# Fitting a helical minibinder to Helicobacter TsaB

A phenylalanine on a target helix, with a serine beside it and a lysine one turn along, is the landmark of this site. It belongs to Helicobacter TsaB, the tRNA threonylcarbamoyladenosine biosynthesis protein, and the sequence here may be just one domain of it. All structures and outcomes are computed, so every statement about binding is a prediction from a modelled interface, with no measurement behind it.

Target sequence: MKHIDIALVSVHSPLLCGIYEDNILVESMQSDELLLVGLPHIFESLLPTQKQDSHYKDTRIRAIYYASGPGSFSALKLTHIFLHTLQYLYDIKLFATSSFYFTHSAYIKAFGTSYFHRDAENNIILLQNVKDLINTQDSKEGAFFLPHILDKSAFSLPAQPLYILPPV

Starting binder, 80 residues: MDKELLEEFLEATGYSSEDFEKQVKEMVDEITEEFGKPIEDLSEEDRKELFEFMRKRAEEVLKDMEEQIRIAKEELEKRK

Co-folded model of the target and the binder:
């Protein structure tokens, strides 16, 4: 029986899922599918069943370290419902941090011409009517990545959606 | 948006932590009833059906949520 930890970025496409042993990334998966399809597909392959021919048989997920936001409200809600259902069904621990942990950019594309921005004081706001920055759909320069080493101390947010709304 | 308005928006759209816990429990109850057995006893075939069931249920929740968000945004615009 081997225990693994999962890092999950499901606030934007593509969906990123990393498998960690002793805080080190040992395998990664990516899905360009809609979140409704990508999340179940990834976890169907990772969750153990007895006597099944699974790529990950004899492996048990101990915890999921995930981005709780910012992101689209629909993605955040779906992620929350899905992960908390798994926690209940499989006794998996959940730990959350901001989406900015998984990118080098101070900007994350929101919708239309809007961007989420984390300033030098770590405040997160929604900026509207901003031109596309270097933070585009280019996967190499891309919005998100899976760290080689998972810093678990960074996951101190509540395991619930982090909503950022427009200023009034 | 001030803190009070944000809290009203979250309550109206069902995004509050209380509503999410209730929705998760409802999902688990539906899964237990659908399969009639503990999660630990699910076969690979059951597990495939489980994720399809979760996907379909989540799709229904998202449709309702999109409508509630639209309504809430219209209400907030009227308060400007």
């Amino acid at each position: 029986m081997k225990h693994i930890d999962i890092a999950l970025v499901s606030v934007h496409s593509p969906l990123l899922c990393g498998i960690y042993e002793d805080n080190i990334l040992v395998e990664s998966m990516q899905s360009d599918e809609l979140l409704l399809v990508g999340l179940p597909h990834i976890f169907e392959s990772l969750l153990p069943t007895q006597k099944q021919d699974s790529h990950y048989k004899d492996t048990r997920i101990r915890a999921i370290y995930y981005a709780s936001g910012p992101g689209s409200f629909s993605a955040l809600k779906l992620t929350h419902i899905f992960l908390h259902t798994l926690q209940y069904l499989y006794d998996i621990k959940l730990f959350a941090t901001s989406s900015f942990y998984f990118t080098h950019s101070a900007y994350i594309k929101a919708f239309g011409t809007s961007y989420f921005h984390r300033d030098a004081e770590n405040n997160i706001i929604l900026l509207q009517n901003v031109k596309d920055l270097i933070n585009t759909q280019d996967s190499k320069e891309g919005a998100f990545f899976l760290p080689h080493i998972l810093d678990k101390s960074a996951f101190s947010l509540p395991a619930q959606p982090l909503y950022i709304l427009p200023p009034v | 948006m001030d803190k009070e308005l944000l809290e009203e928006f979250l309550e109206a759209t069902g995004y509050s932590s209380e509503d999410f816990e209730k929705q998760v429990k409802e999902m688990v109850d539906e899964i237990t009833e659908e399969f009639g057995k503990p999660i630990e006893d699910l076969s690979e075939e059951d597990r495939k059906e489980l994720f399809e069931f979760m996907r379909k249920r989540a799709e229904e929740v998202l449709k309702d949520m999109e409508e509630q968000i639209r309504i809430a945004k219209e209400e907030l615009e009227k308060r400007k």

The binder lays two helices, joined by a loop, across the target. Each trial makes substitutions in the working design, the best so far, and is compared with it.

## Ile39Thr

Ile39Thr, in the binder's loop, is predicted to improve binding. The isoleucine rests against target Leu89 and Tyr90, whereas the smaller, more polar threonine makes no consistent contact in this model. Elsewhere, binder Phe20 reaches target Ile81, binder Arg55 reaches target Pro40, and binder Arg47 gains a hydrogen bond to the backbone of target Pro48. The benefit may therefore come from how the helices settle. Thr39 is carried forward.

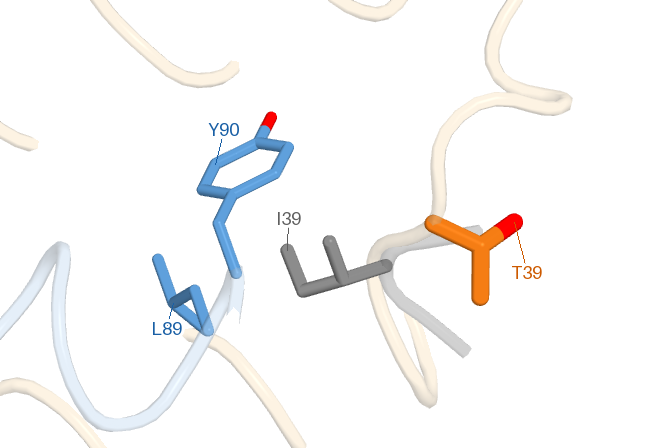
Ile39Thr beside target Leu89 and Tyr90, with the old side chain gray, the new one orange and the target's residues blue. Here and below, any dashes link polar atoms that lie close in one sampled model; a bond that most other predictions lack is treated as absent in the text.

## Arg47Trp

In the binder's second helix, Arg47Trp is predicted to be severely damaging. The arginine hydrogen-bonds to the backbone of target Glu44, Leu47 and Pro48, and with tryptophan the complex cannot be modelled reliably. A guanidinium group on a flexible chain can serve several carbonyls at once, which a rigid indole presumably cannot imitate. Arg47 stays.

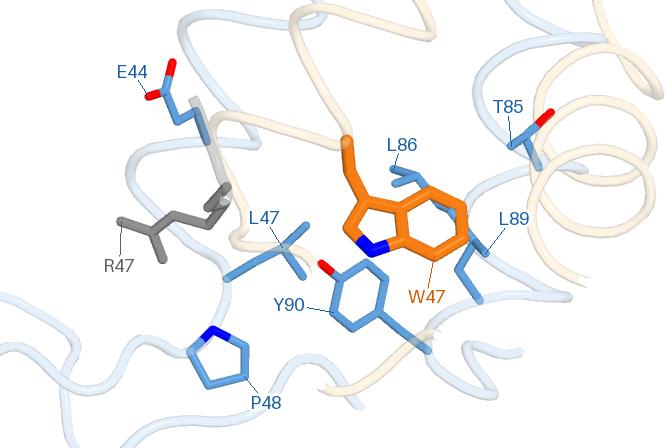
Arg47Trp, laid onto the earlier design's pose, near target Glu44, Leu47, Pro48 and Tyr90.

## Glu4Asp, Glu44Ile and Phe51Glu

Together, Glu4Asp, Glu44Ile and Phe51Glu are predicted to impair binding greatly. No dependable placement is found, and the set is dropped. Binder Glu4 has no lasting contact to lose, but binder Glu44 gives up a salt bridge with target Lys51. Binder Phe51 sits in a largely hydrophobic patch made of target Pro40, Phe43, Glu44, Leu47, Phe82 and Leu86. Burying a carboxylate there, next to another glutamate, looks costly, though the trial does not isolate it.

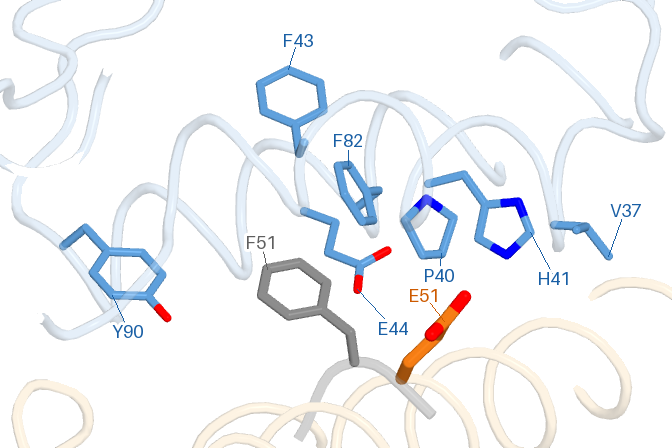
Phe51Glu among target Pro40, Phe43, Glu44 and Phe82.

## Tyr15Val, Ser17Tyr, Lys48Leu and Phe51Val

The combination of Tyr15Val, Ser17Tyr, Lys48Leu and Phe51Val is predicted to be strongly deleterious. In the working design, binder Tyr15 lies against target Phe73, Lys77 and Tyr163, binder Ser17 grazes target Gln160, and binder Lys48 leans on target Glu44. The variant has no trustworthy pose, so its contacts are unknown. Valine is short and a poor helix former, and may not reach the surfaces that the rings at binder positions 15 and 51 cover. Nothing is kept.

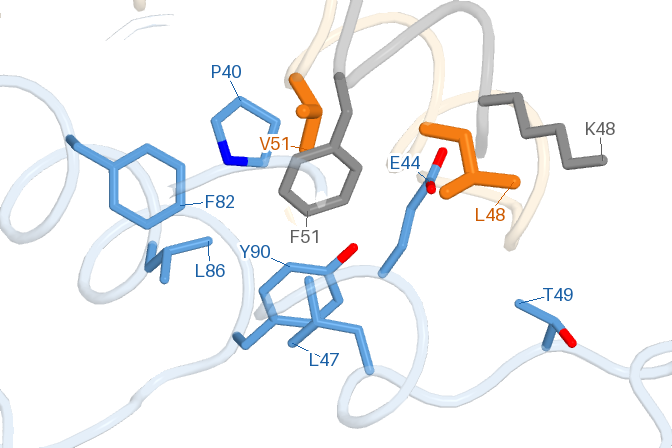
Phe51Val and Lys48Leu near target Pro40, Glu44, Leu47, Phe82 and Leu86.

## Leu42Phe

Back in the binder's loop, Leu42Phe is predicted to be beneficial. The leucine only brushes target Thr49 and Gln50; with phenylalanine, the main chain here hydrogen-bonds to the main chain of target Gln50. The ring itself does not make that bond, so it probably helps by positioning the loop. Binder Leu50 also comes to rest on target Tyr90, while the new contacts with target Pro48 and Pro40 lapse. Phe42 joins the working design.

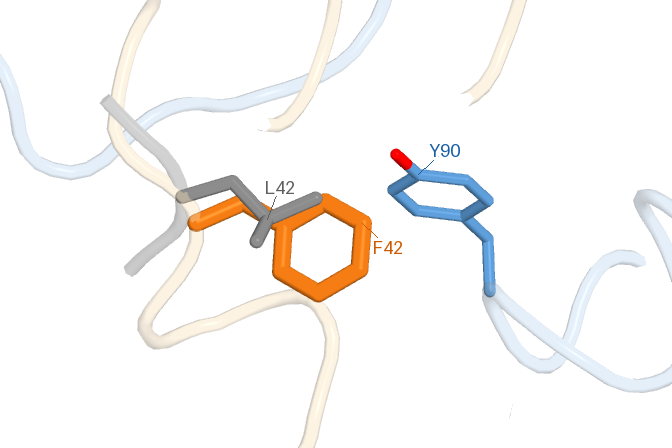
Leu42Phe, shown with target Tyr90.

## Ser17Tyr, Phe51Leu and Met65Phe

Ser17Tyr, Phe51Leu and Met65Phe are jointly predicted to be advantageous. On the binder's first helix, tyrosine reaches target Gln160, where serine has no stable contact. On the second, Phe65 extends the methionine's contact with target Ser74 to Phe73 and Lys77, placing one aromatic ring against another. Binder Leu51 holds target Pro40, Phe43 and Glu44 but lets go of Leu47, Phe82 and Leu86. The new rings may outweigh that loss, although credit cannot be divided. All three are retained.

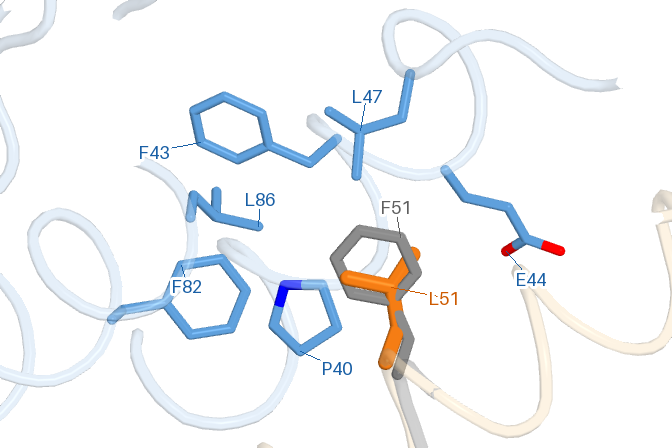
Phe51Leu facing target Pro40, Phe43, Glu44, Leu47, Phe82 and Leu86.

## Val28Met, Lys48Arg and Ile69Phe

Val28Met, Lys48Arg and Ile69Phe, made together, are predicted to impair binding. Binder Met28 adds target Leu89 to the valine's contacts with Thr85 and Tyr88. Binder Arg48 forms a salt bridge with target Glu44, and binder Phe69 meets target Phe73, as the isoleucine does. These apparent gains do not explain the outcome, and the working design is unchanged.

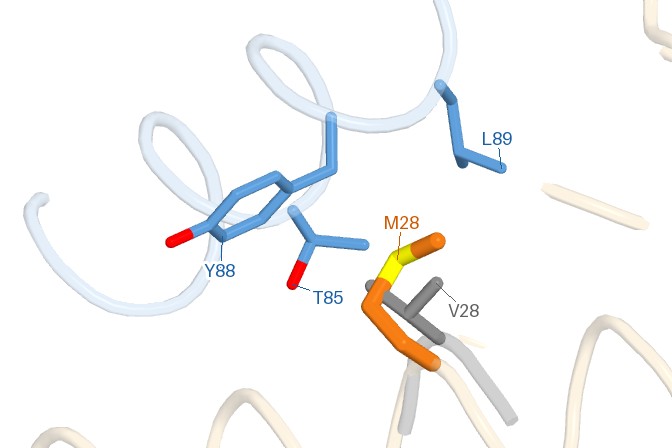
Val28Met beside target Thr85, Tyr88 and Leu89.

## Phe9Val, Tyr15Phe, Leu51Trp and Phe65Trp

A large loss of binding is predicted for Phe9Val, Tyr15Phe, Leu51Trp and Phe65Trp. Binder Val9 loses the ring's contacts with target Phe73 and Leu165, while binder Phe15 still touches target Tyr163. Binder Trp51 regains target Leu47, Phe82 and Leu86, but binder Trp65 loses target Ser74. Hydrogen bonds also disappear, from binder Gln23, Phe42 and Arg47 to target Lys77, Gln50 and Glu44, respectively. The bulky indoles may be shifting the binder out of register. The set is discarded.

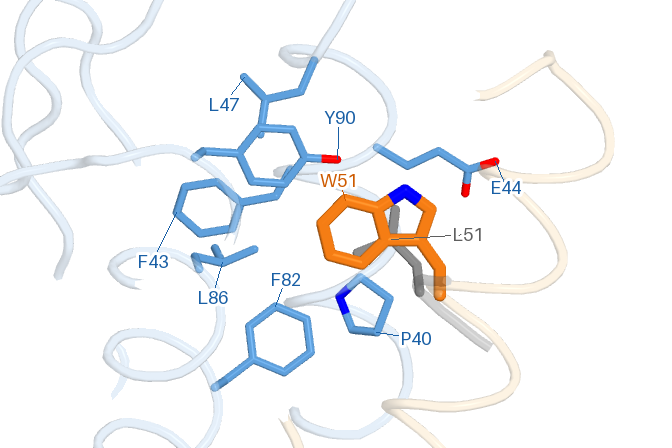
Leu51Trp amid target Pro40, Phe43, Glu44, Leu47, Phe82 and Leu86.

## Glu40Arg, Leu50Tyr, Leu62Phe and Ile69Met

As a group, Glu40Arg, Leu50Tyr, Leu62Phe and Ile69Met are predicted to be highly damaging. Beforehand, binder Glu40 skims target Gln50 and binder Ile69 touches target Phe73. Binder Leu50 fits against target Leu89 and Tyr90, and binder Leu62 against target Ser74, Lys77 and Leu78. Aromatic rings could crowd these leucine sites, but with no credible model of the complex that remains a guess. None is adopted.

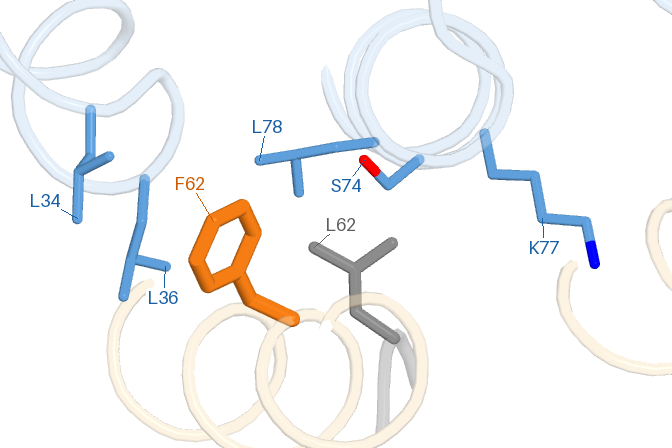
Leu62Phe near target Leu36, Ser74, Lys77 and Leu78.

## Arg47Tyr

On its own, Arg47Tyr is predicted to impair binding severely. The tyrosine lies against target Pro48 and Tyr90, but the arginine's hydrogen bonds to the backbone of target Glu44 and Leu47 are gone, as is the link from binder Phe42 to target Gln50. Taken with the tryptophan result, this suggests that aromatic packing cannot replace the arginine's polar anchoring. Arg47 remains.

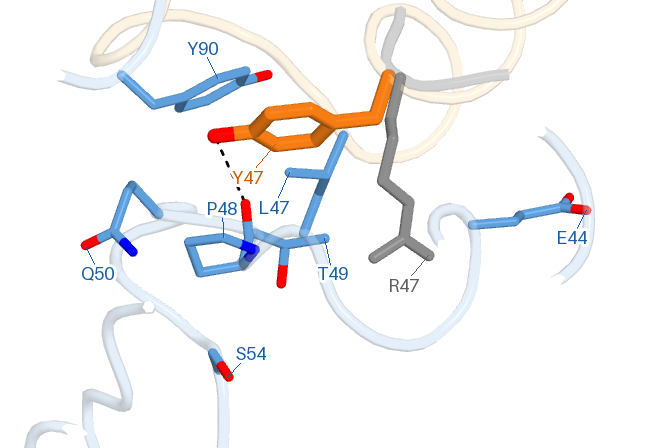
Arg47Tyr among target Glu44, Leu47, Pro48, Gln50 and Tyr90.

## Glu44Asp

Glu44Asp, in the binder's second helix, is predicted to be neutral. The glutamate touches target Thr49 and sits close to the like charge of target Asp53. The shorter aspartate leaves Asp53 and hydrogen-bonds to Thr49. The tidier arrangement brings no clear computed gain, so the binder keeps Glu44.

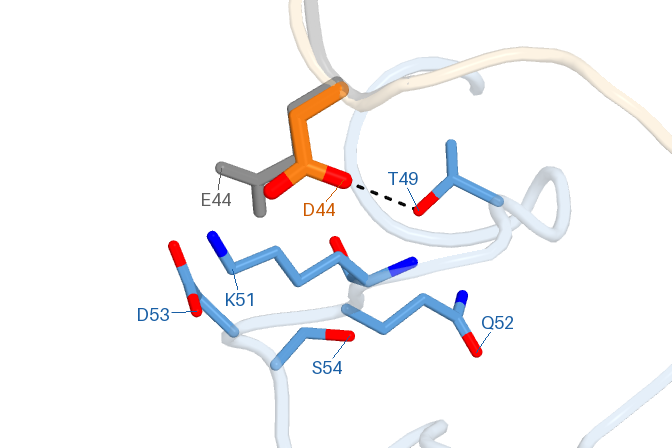
Glu44Asp near target Thr49, Lys51 and Asp53.

## Phe42Leu

Restoring the loop's original residue with Phe42Leu is predicted to be strongly deleterious. With phenylalanine the binder has its main-chain bond to target Gln50; with leucine it has no reliable pose. Earlier designs dock with leucine here, so the intervening substitutions may have increased the dependence on this loop. Phe42 is kept.

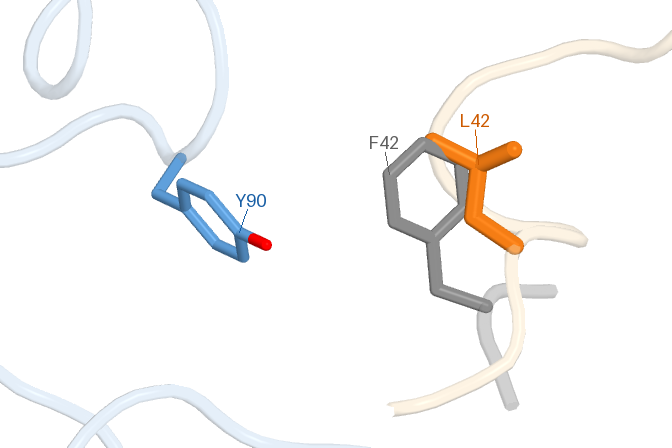
Phe42Leu, laid onto the earlier design's pose, with target Tyr90.

## Leu51Ser

Leu51Ser is predicted to impair binding substantially. The binder's leucine covers target Pro40, Phe43 and Glu44, whereas serine scarcely reaches Pro40 and Glu44. Binder Glu44 also slips off target Thr49. This single substitution is the clearest evidence that the patch needs a sizeable nonpolar side chain. The serine is rejected.

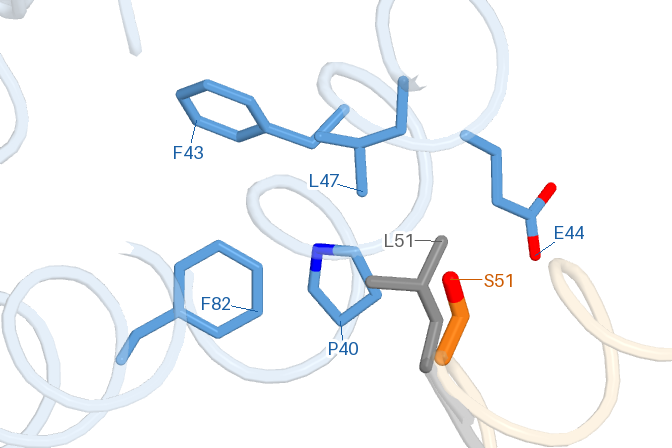
Leu51Ser facing target Pro40, Phe43, Glu44, Leu47 and Phe82.

## Tyr15Lys, Phe20Leu, Asp41Glu and Leu51Met

In combination, Tyr15Lys, Phe20Leu, Asp41Glu and Leu51Met are predicted to improve binding. Binder Lys15 gives up the tyrosine's contact with target Tyr163, but binder Tyr17 now lies against Tyr163 and Pro161 and hydrogen-bonds to the Pro161 backbone. Binder Leu20 keeps target His80 and trades Ile81 and His84 for Lys77 and Pro161. Binder Glu41, like the aspartate, only grazes target Gln50.

Binder Met51 adds target Leu47 to the leucine's contacts, plausibly because its flexible chain reaches farther. Either that or the repacking around binder Tyr17 could account for the gain. All four enter the working design.

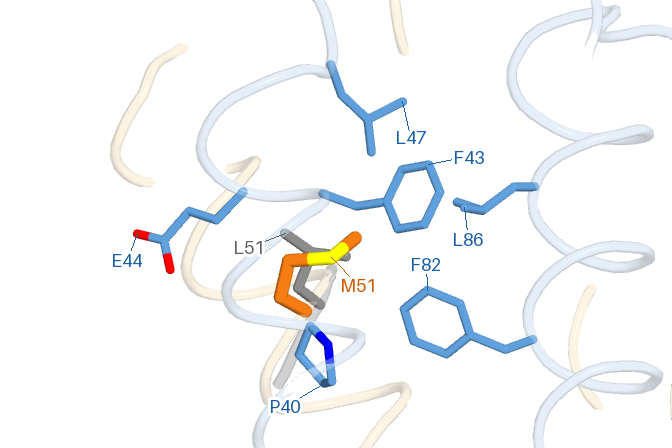
Leu51Met near target Pro40, Phe43, Glu44, Leu47, Phe82 and Leu86.

## Leu10Tyr

In the binder's first helix, Leu10Tyr is predicted to be tolerated, with essentially no change in binding. Both side chains rest on target Leu165, and the larger ring finds no additional partner. Leu10 stays.

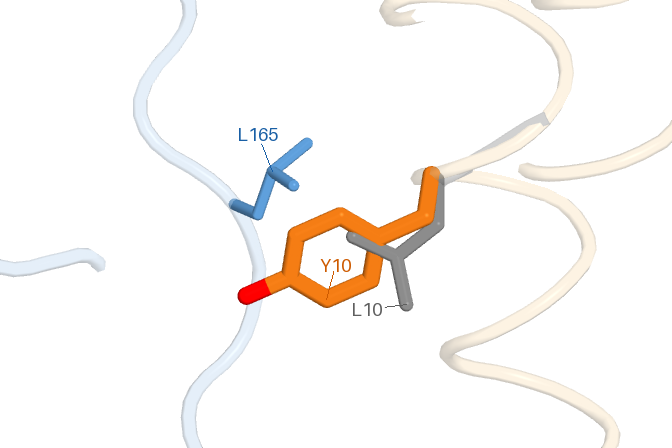
Leu10Tyr beside target Leu165.

## Phe9His, Leu20Gln and Glu41Phe

Phe9His, Leu20Gln and Glu41Phe are together predicted to be very damaging. In the working design, binder Phe9 contacts target Phe73, Leu165 and Pro166, binder Leu20 contacts target Lys77, His80 and Pro161, and binder Glu41 hardly meets target Gln50. The variant cannot be placed with confidence. Making both hydrophobic contacts polar is a likely cause, though the loop substitution may contribute. The set is not kept.

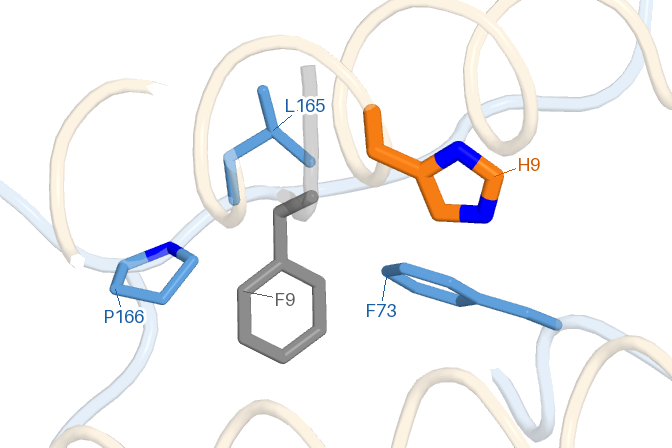
Phe9His, laid onto the earlier design's pose, near target Phe73, Leu165 and Pro166.

## The resulting design

The best design overall carries Tyr15Lys, Ser17Tyr, Phe20Leu, Ile39Thr, Asp41Glu, Leu42Phe, Phe51Met and Met65Phe. It is predicted to bind far better than the starting binder, and its interface is modelled with confidence. In this model binder Thr39 does engage the target, touching Leu89 and Tyr90 and hydrogen-bonding to the Leu89 backbone.

Final sequence: MDKELLEEFLEATGKSYEDLEKQVKEMVDEITEEFGKPTEEFSEEDRKELMEFMRKRAEEVLKDFEEQIRIAKEELEKRK

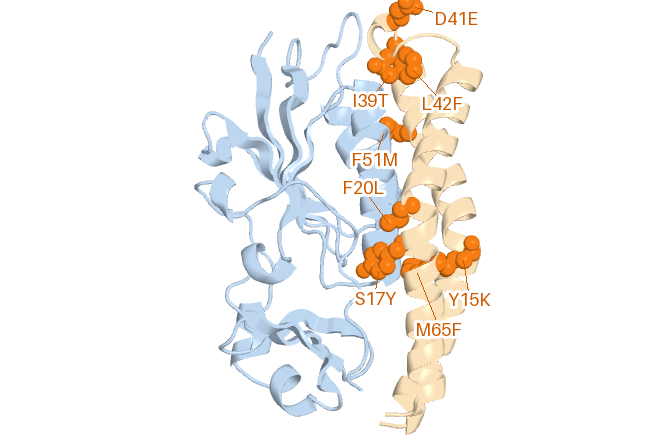
The whole final complex, with the target pale blue, the binder pale orange and the side chains that differ from the start as orange spheres.

## What this target wants

The predictions favor a hydrophobic binder face secured by hydrogen bonds to the target's backbone. Single substitutions give the firmest guidance: arginine at binder position 47 for the carbonyls of target Glu44 and Leu47, phenylalanine at 42 and threonine at 39 in the loop, and a sizeable nonpolar residue at 51 against target Pro40 and Phe43. Methionine is the final choice at 51, though phenylalanine and leucine also appear in accepted designs.

Grouped substitutions give softer support to binder Phe9 and Phe65 around target Phe73, binder Tyr17 against target Pro161 and Tyr163, and binder Leu20 by target Lys77 and His80. Binder positions 10 and 44 each accept the one alternative tried singly.

The predictions argue against aromatics at binder position 47, leucine at 42 and serine at 51. More tentatively, they disfavor valine, glutamate or tryptophan at 51, smaller or polar residues at 9, and rings in place of binder Leu50 and Leu62. Added packing is not predicted to pay when the backbone hydrogen bonds are lost along the way.